Editing an antibody Fv against a cyanobacterial aminotransferase-fold enzyme

The target was an aminotransferase class I/II-fold pyridoxal phosphate-dependent enzyme from Cyanophyceae, possibly a single domain of it: MSVYQNRRNIIVEGLQSLGWPIEPPKAILYIWVPVPKGYTSTEFVTLLLEKCGPIVPPGNGSGAAGESFFRIALTVADERMHEAIQRIRDAEIRYEA

The starting Fv, with its heavy chain (HC) and light chain (LC) each numbered sequentially, was: VH: QVKLVQSGAEVKKPGASVKVSCKASGYTFNYYIVAWVRQAPGQGLEWIGEIFVAARSTNYAQKFQGRATMTADTSTSTVYMELSSLRSEDTAVYYCARLDNTDSDTNVWGQGTTVTVSS VL: DIQMTQSPSSLSASVGDRVTITCQASQDILEMLNWYQQKPGKAPKLLIYYADDLESGVPSRFSGSGSGTDYTFTISSLQPEDIATYYCQQHDLDSSTFGGGTKVEIK

A model of the two together, with the target as the first chain:
């Protein structure tokens, strides 16, 4: 299993366990993830940068219905991915639409 | 079953624009990235750009920045790629593709749309 | 945008031969490299992603390897159905680039 497949699986399975409705990608270096209800995209990206480091590359986006998204880069080490998920869990952050 | 079905062939004159559609079915349309790739006759593959549908977030190859525009209509599960200021070298087959398929999905490419630019 | 140099542009080999195709990137692409097969008149098909991960349903005679700027695609024993053009593709965070392609023929 490649480094990227393993990192992808760690982050996707972790986010799924916290309620995120996402699927593991292939052939790309990042994952688009919806921002939980109760946060602006700026607030949530700032929170993640503080808690998890630079797994959120520049750029986020919003859908026409007010949905917000951010990207997670698969360029960070497995341990950082595990730590990122654990920090989100400990902060009691869950995905709610 | 996941499918991408593209609009039909187009013939255009230099200076015109073309808008190719790519209708998706068999999955949740909003949470996928749709890429556009073209292939001129007898040539290799060329990445044009991509759109993350839910956020309307787009990326374009530098060569196409300013000429290519990708949009999405979630009510019809359709992605569009518009290429403006057409030239003869834009003659190609244009493909849409879903790059972020899961292990349960296989090769999700549209059938291709032939665009011919001629005087 | 990252440049991808793919070699050779074409090759002929016998059934059963080992075939090797290379791609060189203009900078480190951190193993984010895919390999596609395209048969005449058809859309490309993903064979390998993340440099060395085999897509589901792809025969084990196909493999990929490499790191940094240098990547290799191998067909361990060429079969008649492997006549195709093969492309590498890198994808960074904001763009993607295909290699020039390698046409593989049976001699």
């Amino acid at each position: 299993m490649s480094v990227y497949q393993n990192r992808r699986n760690i982050i996707v399975e972790g986010l799924q366990s916290l309620g995120w409705p996402i699927e593991p990608p292939k052939a790309i270096l990042y994952i688009w993830v919806p921002v939980p209800k109760g946060y602006t995209s700026t607030e949530f990206v700032t929170l993640l940068l503080e808690k998890c480091g630079p797994i959120v590359p520049p750029g986020n986006g919003s859908g026409a219905a007010g949905e917000s998204f951010f990207r997670i880069a698969l360029t960070v080490a497995d341990e950082r991915m595990h730590e990122a998920i654990q920090r989100i869990r400990d902060a009691e952050i869950r995905y709610e639409a | 079953q996941v499918k991408l079905v593209q609009s039909g062939a187009e013939v255009k004159k230099p200076g015109a624009s073309v808008k190719v559609s790519c209708k998706a079915s068999g999955y949740t349309f909003n949470y996928y990235i749709v890429a556009w790739v073209r292939q001129a006759p007898g040539q290799g593959l060329e990445w044009i750009g991509e759109i993350f549908v839910a956020a309307r977030s787009t990326n374009y190859a530098q060569k196409f920045q300013g000429r290519a525009t990708m949009t999405a209509d979630t009510s019809t599960s359709t992605v569009y790629m518009e290429l403006s200021s057409l030239r003869s070298e834009d003659t190609a087959v244009y493909y849409c593709a879903r790059l972020d398929n899961t292990d349960s999905d296989t090769n999700v490419w549209g059938q291709g749309t032939t665009v011919t630019v001629s005087s | 945008d990252i440049q991808m140099t793919q070699s050779p542009s074409s090759l002929s080999a016998s059934v059963g031969d080992r075939v090797t195709i290379t791609c060189q990137a203009s900078q480190d692409i951190l193993e984010m490299l895919n390999w596609y097969q395209q048969k005449p008149g058809k859309a490309p098909k993903l064979l390998i992603y993340y440099a060395d991960d085999l897509e589901s349903g792809v025969p084990s005679r196909f493999s990929g390897s490499g790191s940094g700027t240098d990547y290799t695609f191998t067909i361990s024993s060429l079969q008649p159905e492997d006549i195709a053009t093969y492309y590498c593709q890198q994808h960074d965070l904001d763009s993607s680039t295909f290699g020039g392609g390698t046409k593989v023929e049976i001699k």

Every structure, and every gain, loss or neutral effect described here, was computed rather than measured.

The first mutant was HC I33->V/HC F52->Q/HC A55->N/LC D92->S. HC I33 had rested on target Y30 and W32, HC F52 on W32 and F69, and HC A55 on G61 and F69, while LC D92 only grazed L29 and Y30. The combination was predicted to hurt binding, and the starting Fv remained the working design. The mutant could not be placed reliably on the target. A shorter side chain and two polar amides probably made a poor cover for this aromatic patch.

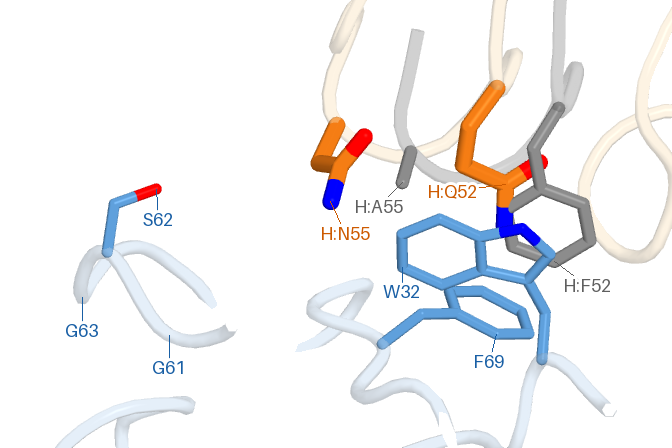
HC A55->N and HC F52->Q near target W32, G61 and F69, with old side chains in gray, new ones in orange and target residues in blue. The close-ups each come from a single predicted structure, whose polar contacts are dashed; some don't hold up in repeat predictions, and the text doesn't count them.

In LC Y49->K/LC E55->W, the framework tyrosine had hydrogen-bonded to target Q5 and lain against K26 and A27, and the glutamate had formed a salt bridge with K26. Given these edits, the Fv was expected to bind far worse, and they were dropped. No dependable pose emerged. Removing the lysine's acidic partner while putting another positive charge beside it was a likely cause.

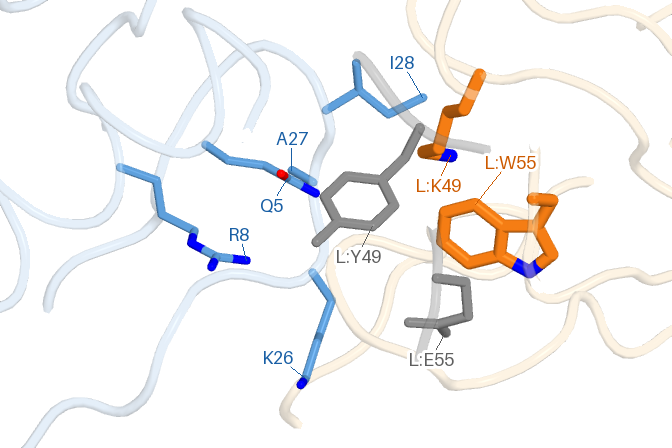
LC Y49->K and LC E55->W with target Q5, R8, K26 and A27.

Next came HC T102->G/HC N107->E, both in CDR-H3. HC T102 had touched target E23 and bonded through its backbone to K26, whereas HC N107 had no lasting contact. The predicted result was a gain, and this mutant became the working design. The glycine only brushed target E23 and P24, and the glutamate made no stable contact, but the loop's bonds to K26 changed. HC N101 lost its backbone bond and HC D103 its salt bridge, while HC D100 bonded to the lysine's main chain and the backbone of HC D105 gained a bond to the same residue. Glycine's flexibility may have let the loop settle differently.

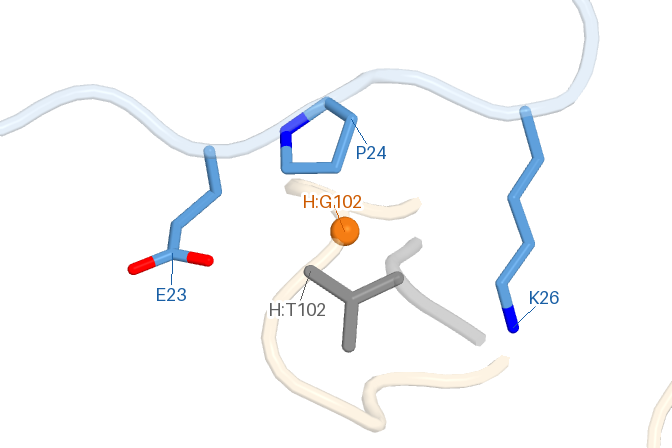
HC T102->G beside target E23, P24 and K26.

HC E50->Y/LC L30->E replaced a glutamate hydrogen-bonded to target Y30 and a leucine lying against target Y4. The pair seemed to hurt predicted binding and was set aside. The new tyrosine met target Y30 and bonded to R71, the new glutamate formed a salt bridge with R7, and HC D100 gained a bond to the A27 backbone. However, LC Y50 lost its bond to the backbone of target I28, which may have outweighed these additions.

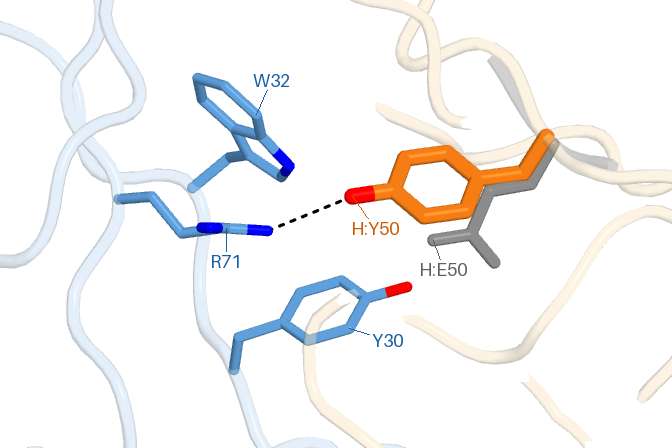
HC E50->Y among target Y30, W32 and R71.

In HC D100->W/LC D53->Y, the HC aspartate had touched target K26 and bonded to its backbone, and the LC aspartate had touched and bonded to Q5. With these edits the Fv was expected to bind worse, so the working design stood. The tryptophan still touched target K26 but lost the bond. The tyrosine lay against M1 and Q5, bonding to the M1 backbone instead. Large rings may have fitted these sites poorly.

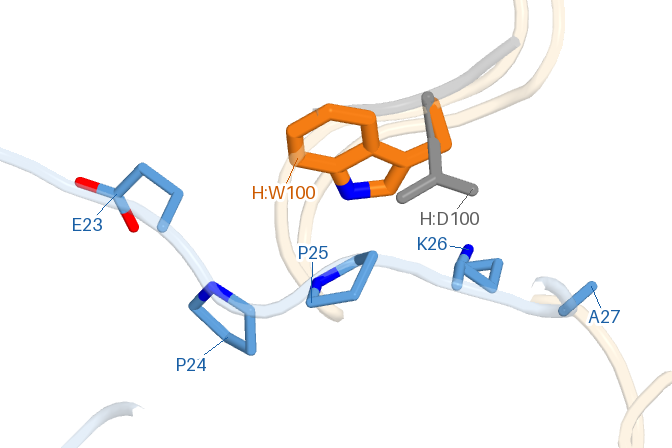
HC D100->W next to target P25, K26 and A27.

HC R56->G/HC D100->P changed the same HC aspartate, along with an arginine that had no persistent target contact. This was a predicted gain, and both edits entered the working design. The glycine stayed clear of the target, and the proline lay against target K26 without the aspartate's hydrogen bond, so the contacts did not explain the improvement. Proline restricts a backbone and glycine permits tight turns, and either could have favored the bound shape of its loop.

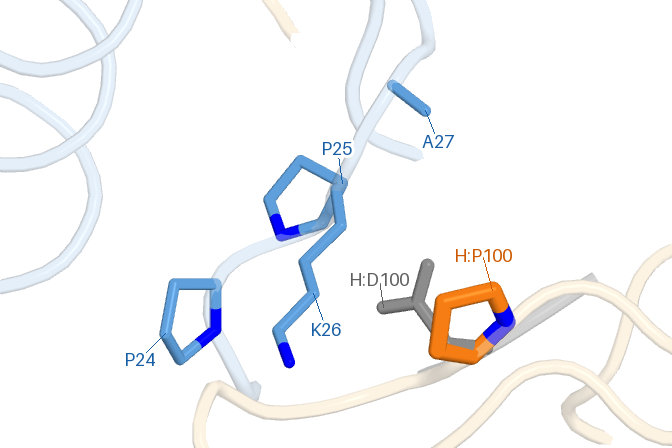
HC D100->P alongside target P24, P25, K26 and A27.

HC E50->Y/HC S57->F again replaced the glutamate bonded to target Y30, now together with a serine resting on W32. The pair seemed not to matter for predicted binding and was not kept. The tyrosine again met target Y30 and R71, and the phenylalanine covered W32 and G59. HC A55 gained a backbone bond with target S62, and LC L93 reached P57. Extra contacts evidently did not guarantee a better design.

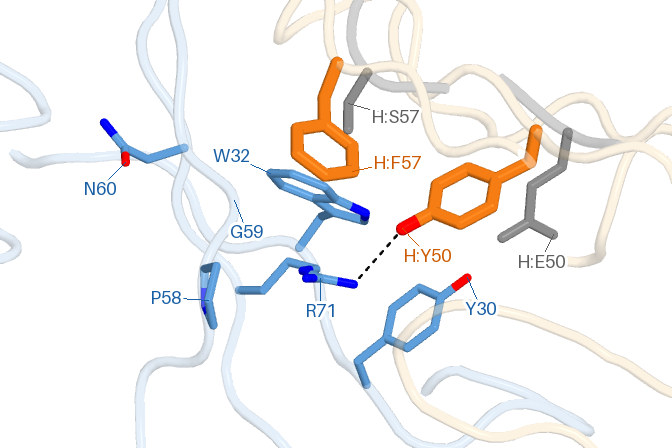
HC S57->F and HC E50->Y with target Y30, W32, G59 and R71.

In HC S57->N/HC P100->L, the serine had touched target W32 and the proline K26. The Fv given these edits was expected to bind worse, and they were discarded. The asparagine kept the W32 contact and added a bond to the backbone of target N60, but the leucine held no stable contact and LC M32 lost touch with target Y4. As with tryptophan, a larger side chain at HC 100 may have disturbed CDR-H3.

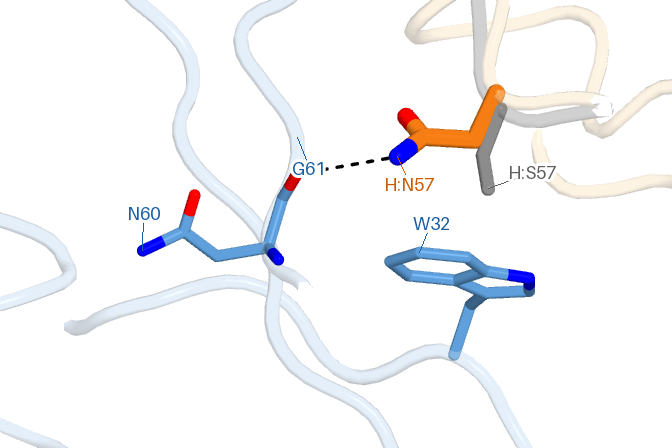
HC S57->N near target W32, N60 and G61.

The next mutant was HC E50->Y/LC L30->E/LC D53->N/LC S96->A. HC E50 had bonded to target Y30, and the backbone of LC L30 to Y4. LC D53 had bonded to target S2 and touched Q5, while LC S96 had no regular contact. The prediction was a gain, and all four edits joined the working design. HC Y50 lay against target Y30 and bonded to R71, and LC E30 bonded to Y4 and paired with R7. LC N53 kept the S2 bond, LC A96 stayed off the target, and LC E31 gained a bond to the V3 backbone. The first two edits had fared worse on their own in an earlier background, but this time LC Y50 kept its bond to target I28. Their value apparently depended on the accompanying edits or on the intervening HC loop changes.

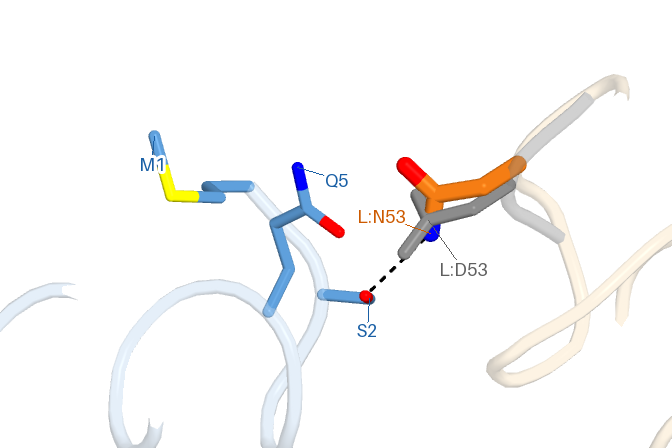
LC D53->N with target M1, S2 and Q5.

In HC Y31->F/HC Y50->L/HC S57->A/LC D92->E, HC Y31 had bonded to target E67 and touched F69, and HC Y50 had engaged Y30 and R71. The serine had rested on target W32, and the aspartate had skimmed L29 and Y30. The set seemed to hurt predicted binding and was dropped. The alanine and glutamate behaved like their predecessors, but the phenylalanine lost steady contact and the leucine scarcely reached target Y30. HC I33 also left target Y30, and LC E30 lost its bond to Y4. The tyrosine hydroxyls had probably helped hold their rings in place.

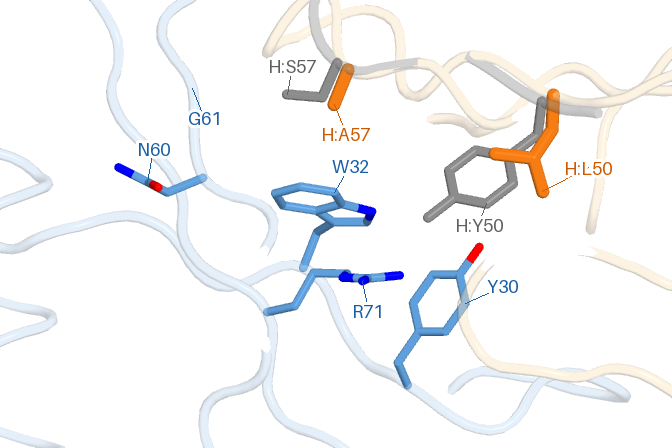
HC S57->A and HC Y50->L near target Y30, W32 and R71.

HC G102->K/LC D52->L replaced a glycine that by now shared a backbone hydrogen bond with target P24, and an aspartate that grazed S2. With this pair the Fv was expected to bind far worse, and the working design was retained. The lysine touched target E23 without a salt bridge, and the P24 bond vanished. The leucine met target S2, LC Y50 gained a bond to the A27 backbone, and LC E30 lost its Y4 bond. Neither threonine nor lysine at HC 102 had made the P24 bond, suggesting that this close approach suited glycine.

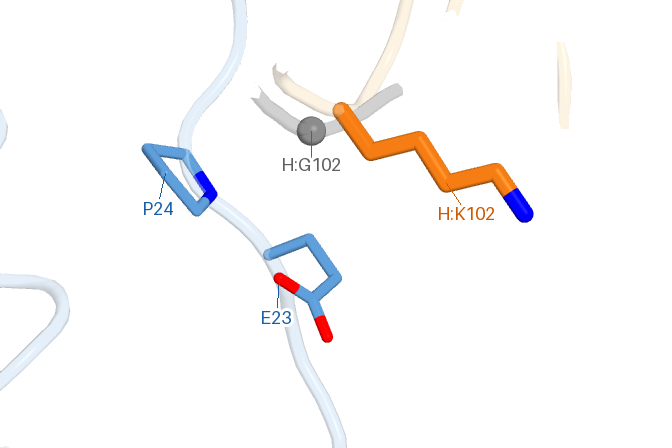
HC G102->K beside target E23 and P24.

In HC Y31->W/LC E30->H/LC E55->Q/LC L93->F, the tyrosine had engaged target E67 and F69, LC E30 had held Y4 and R7, and LC E55 had paired with K26. The leucine had nestled against target L29, Y30 and A73, its backbone bonded to R71. The predicted result was a large loss, and nothing was kept. No trustworthy complex was obtained. Losing the acidic partners of target R7 and K26 was a plausible cause, as was crowding by the larger rings.

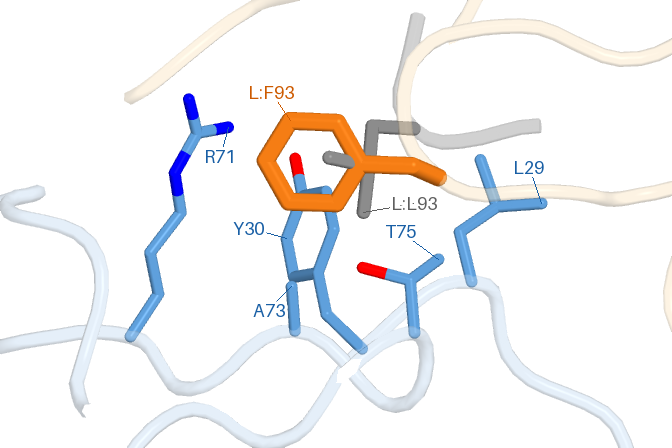
LC L93->F among target L29, Y30, R71 and A73.

LC D92->T/LC D94->Y changed two CDR-L3 aspartates, the first lightly touching target L29 and Y30 and the second lightly touching R71. The pair seemed to hurt predicted binding severely and was not adopted. The binding pose became uncertain, which such faint contacts did not explain. The aspartates may have shaped the loop or offset the charge of target R71, with which LC D94 had paired in the starting design.

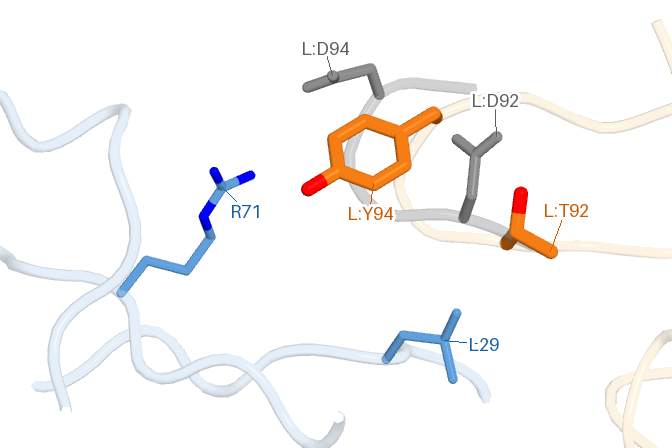
LC D92->T and LC D94->Y near target L29 and R71.

In HC Y50->W/HC D103->N/LC Y50->E/LC E55->H, HC Y50 had engaged target Y30 and R71, HC D103 had paired with R8 and bonded through its backbone to K26, and LC E55 had paired with K26. LC Y50 had lain among target Y4, Q5, R8, K26 and A27 while bonding to the I28 backbone. Given these edits, the Fv was expected to bind far worse, and they were dropped. The mutant had no reliable placement, probably because it gave up salt-bridging acids and a central aromatic ring at once.

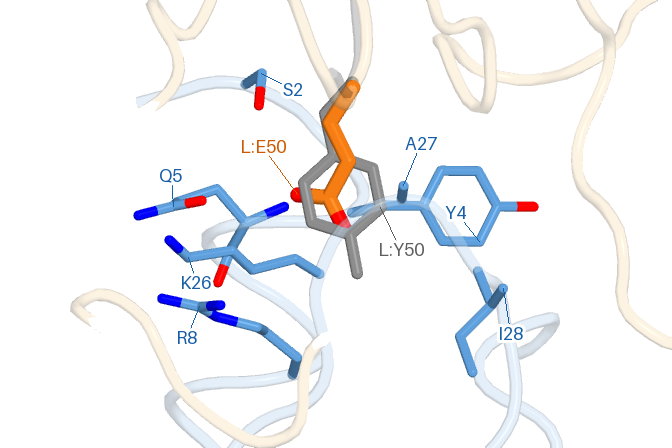
LC Y50->E, laid onto the earlier design's pose, with target Y4, Q5, R8, K26, A27 and I28.

LC Y50->I/LC D52->H altered the same LC tyrosine and the aspartate at the edge of target S2. This was a large predicted loss, and the working design stood. The histidine still only skimmed target S2, and the isoleucine touched Q5 alone. LC E30 gained contact with target Y4, but LC E31 lost its bond to V3, LC N53 its bond to S2 and LC N34 its close fit against A27. Like glutamate, isoleucine apparently could not replace a ring that both filled the site and bonded to the target's backbone.

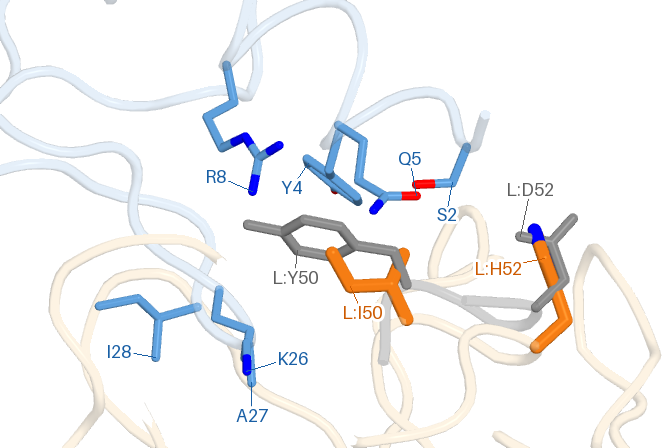
LC Y50->I and LC D52->H with target S2, Y4, Q5, K26 and I28.

In HC I33->L/LC N34->Y, the isoleucine had rested on target Y30 and W32, and the asparagine had touched A27 and bonded to its backbone. The pair seemed to hurt predicted binding greatly and was discarded. The leucine met target I28 and W32, and the tyrosine lay against K26 and A27, bonding to the K26 backbone instead. HC Y50 left target Y30 and R71 for I28, LC Y49 lost A27, and LC E30 gained contact with V3 and Y4. Such widespread changes suggested that the added bulk or altered branching had shifted the whole Fv.

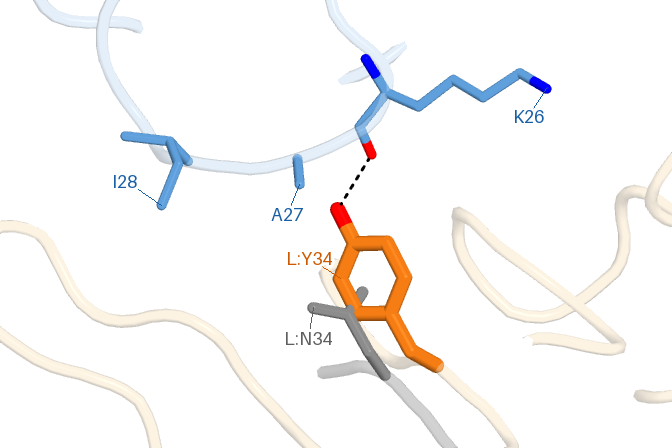
LC N34->Y against target K26, A27 and I28.

The best design overall therefore carried HC E50->Y/HC R56->G/HC D100->P/HC T102->G/HC N107->E/LC L30->E/LC D53->N/LC S96->A. It was predicted to bind far better than the starting Fv, with a confidently modelled interface.

Its sequence was: VH: QVKLVQSGAEVKKPGASVKVSCKASGYTFNYYIVAWVRQAPGQGLEWIGYIFVAAGSTNYAQKFQGRATMTADTSTSTVYMELSSLRSEDTAVYYCARLPNGDSDTEVWGQGTTVTVSS VL: DIQMTQSPSSLSASVGDRVTITCQASQDIEEMLNWYQQKPGKAPKLLIYYADNLESGVPSRFSGSGSGTDYTFTISSLQPEDIATYYCQQHDLDSATFGGGTKVEIK

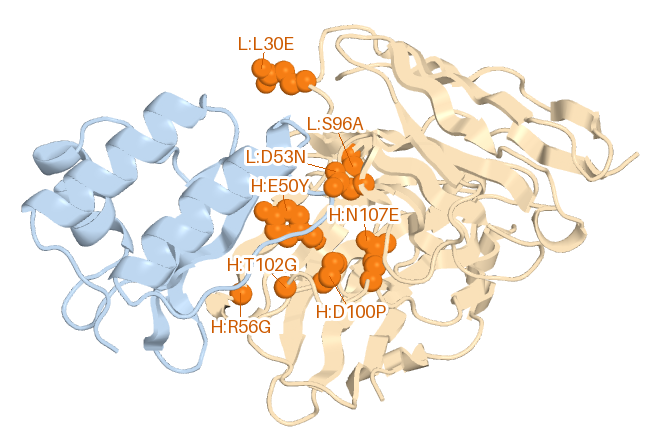
The whole final complex, with the target in pale blue, the binder in pale orange and side chains that differ from the start as orange spheres.

Because edits always came in groups, the preferences at single positions remained inferences. The predictions favored a close fit around the target loop from P24 to L29. Tyrosines at LC 49 and LC 50, methionine at LC 32 and a compact asparagine at LC 34 enclosed this loop, with LC Y50 and LC N34 bonding to its backbone, while proline at HC 100 and glycine at HC 102 let CDR-H3 lie alongside it. Target K26, R7 and R8 called for acids, supplied by LC E55, LC E30 and HC D103, and the target's N-terminus took hydrogen bonds from LC E31 and LC N53.

On the target's aromatic patch of Y30, W32 and F69, the predictions favored nonpolar side chains such as HC I33, HC F52, HC A55 and LC L93, bordered by tyrosines at HC 31 and HC 50 that bonded to target E67 and R71. The changes to avoid were polar residues over that patch, added bulk at LC 34, HC 100 or HC 102, replacement of LC Y50, and removal of the acids near target K26, R7, R8 and R71.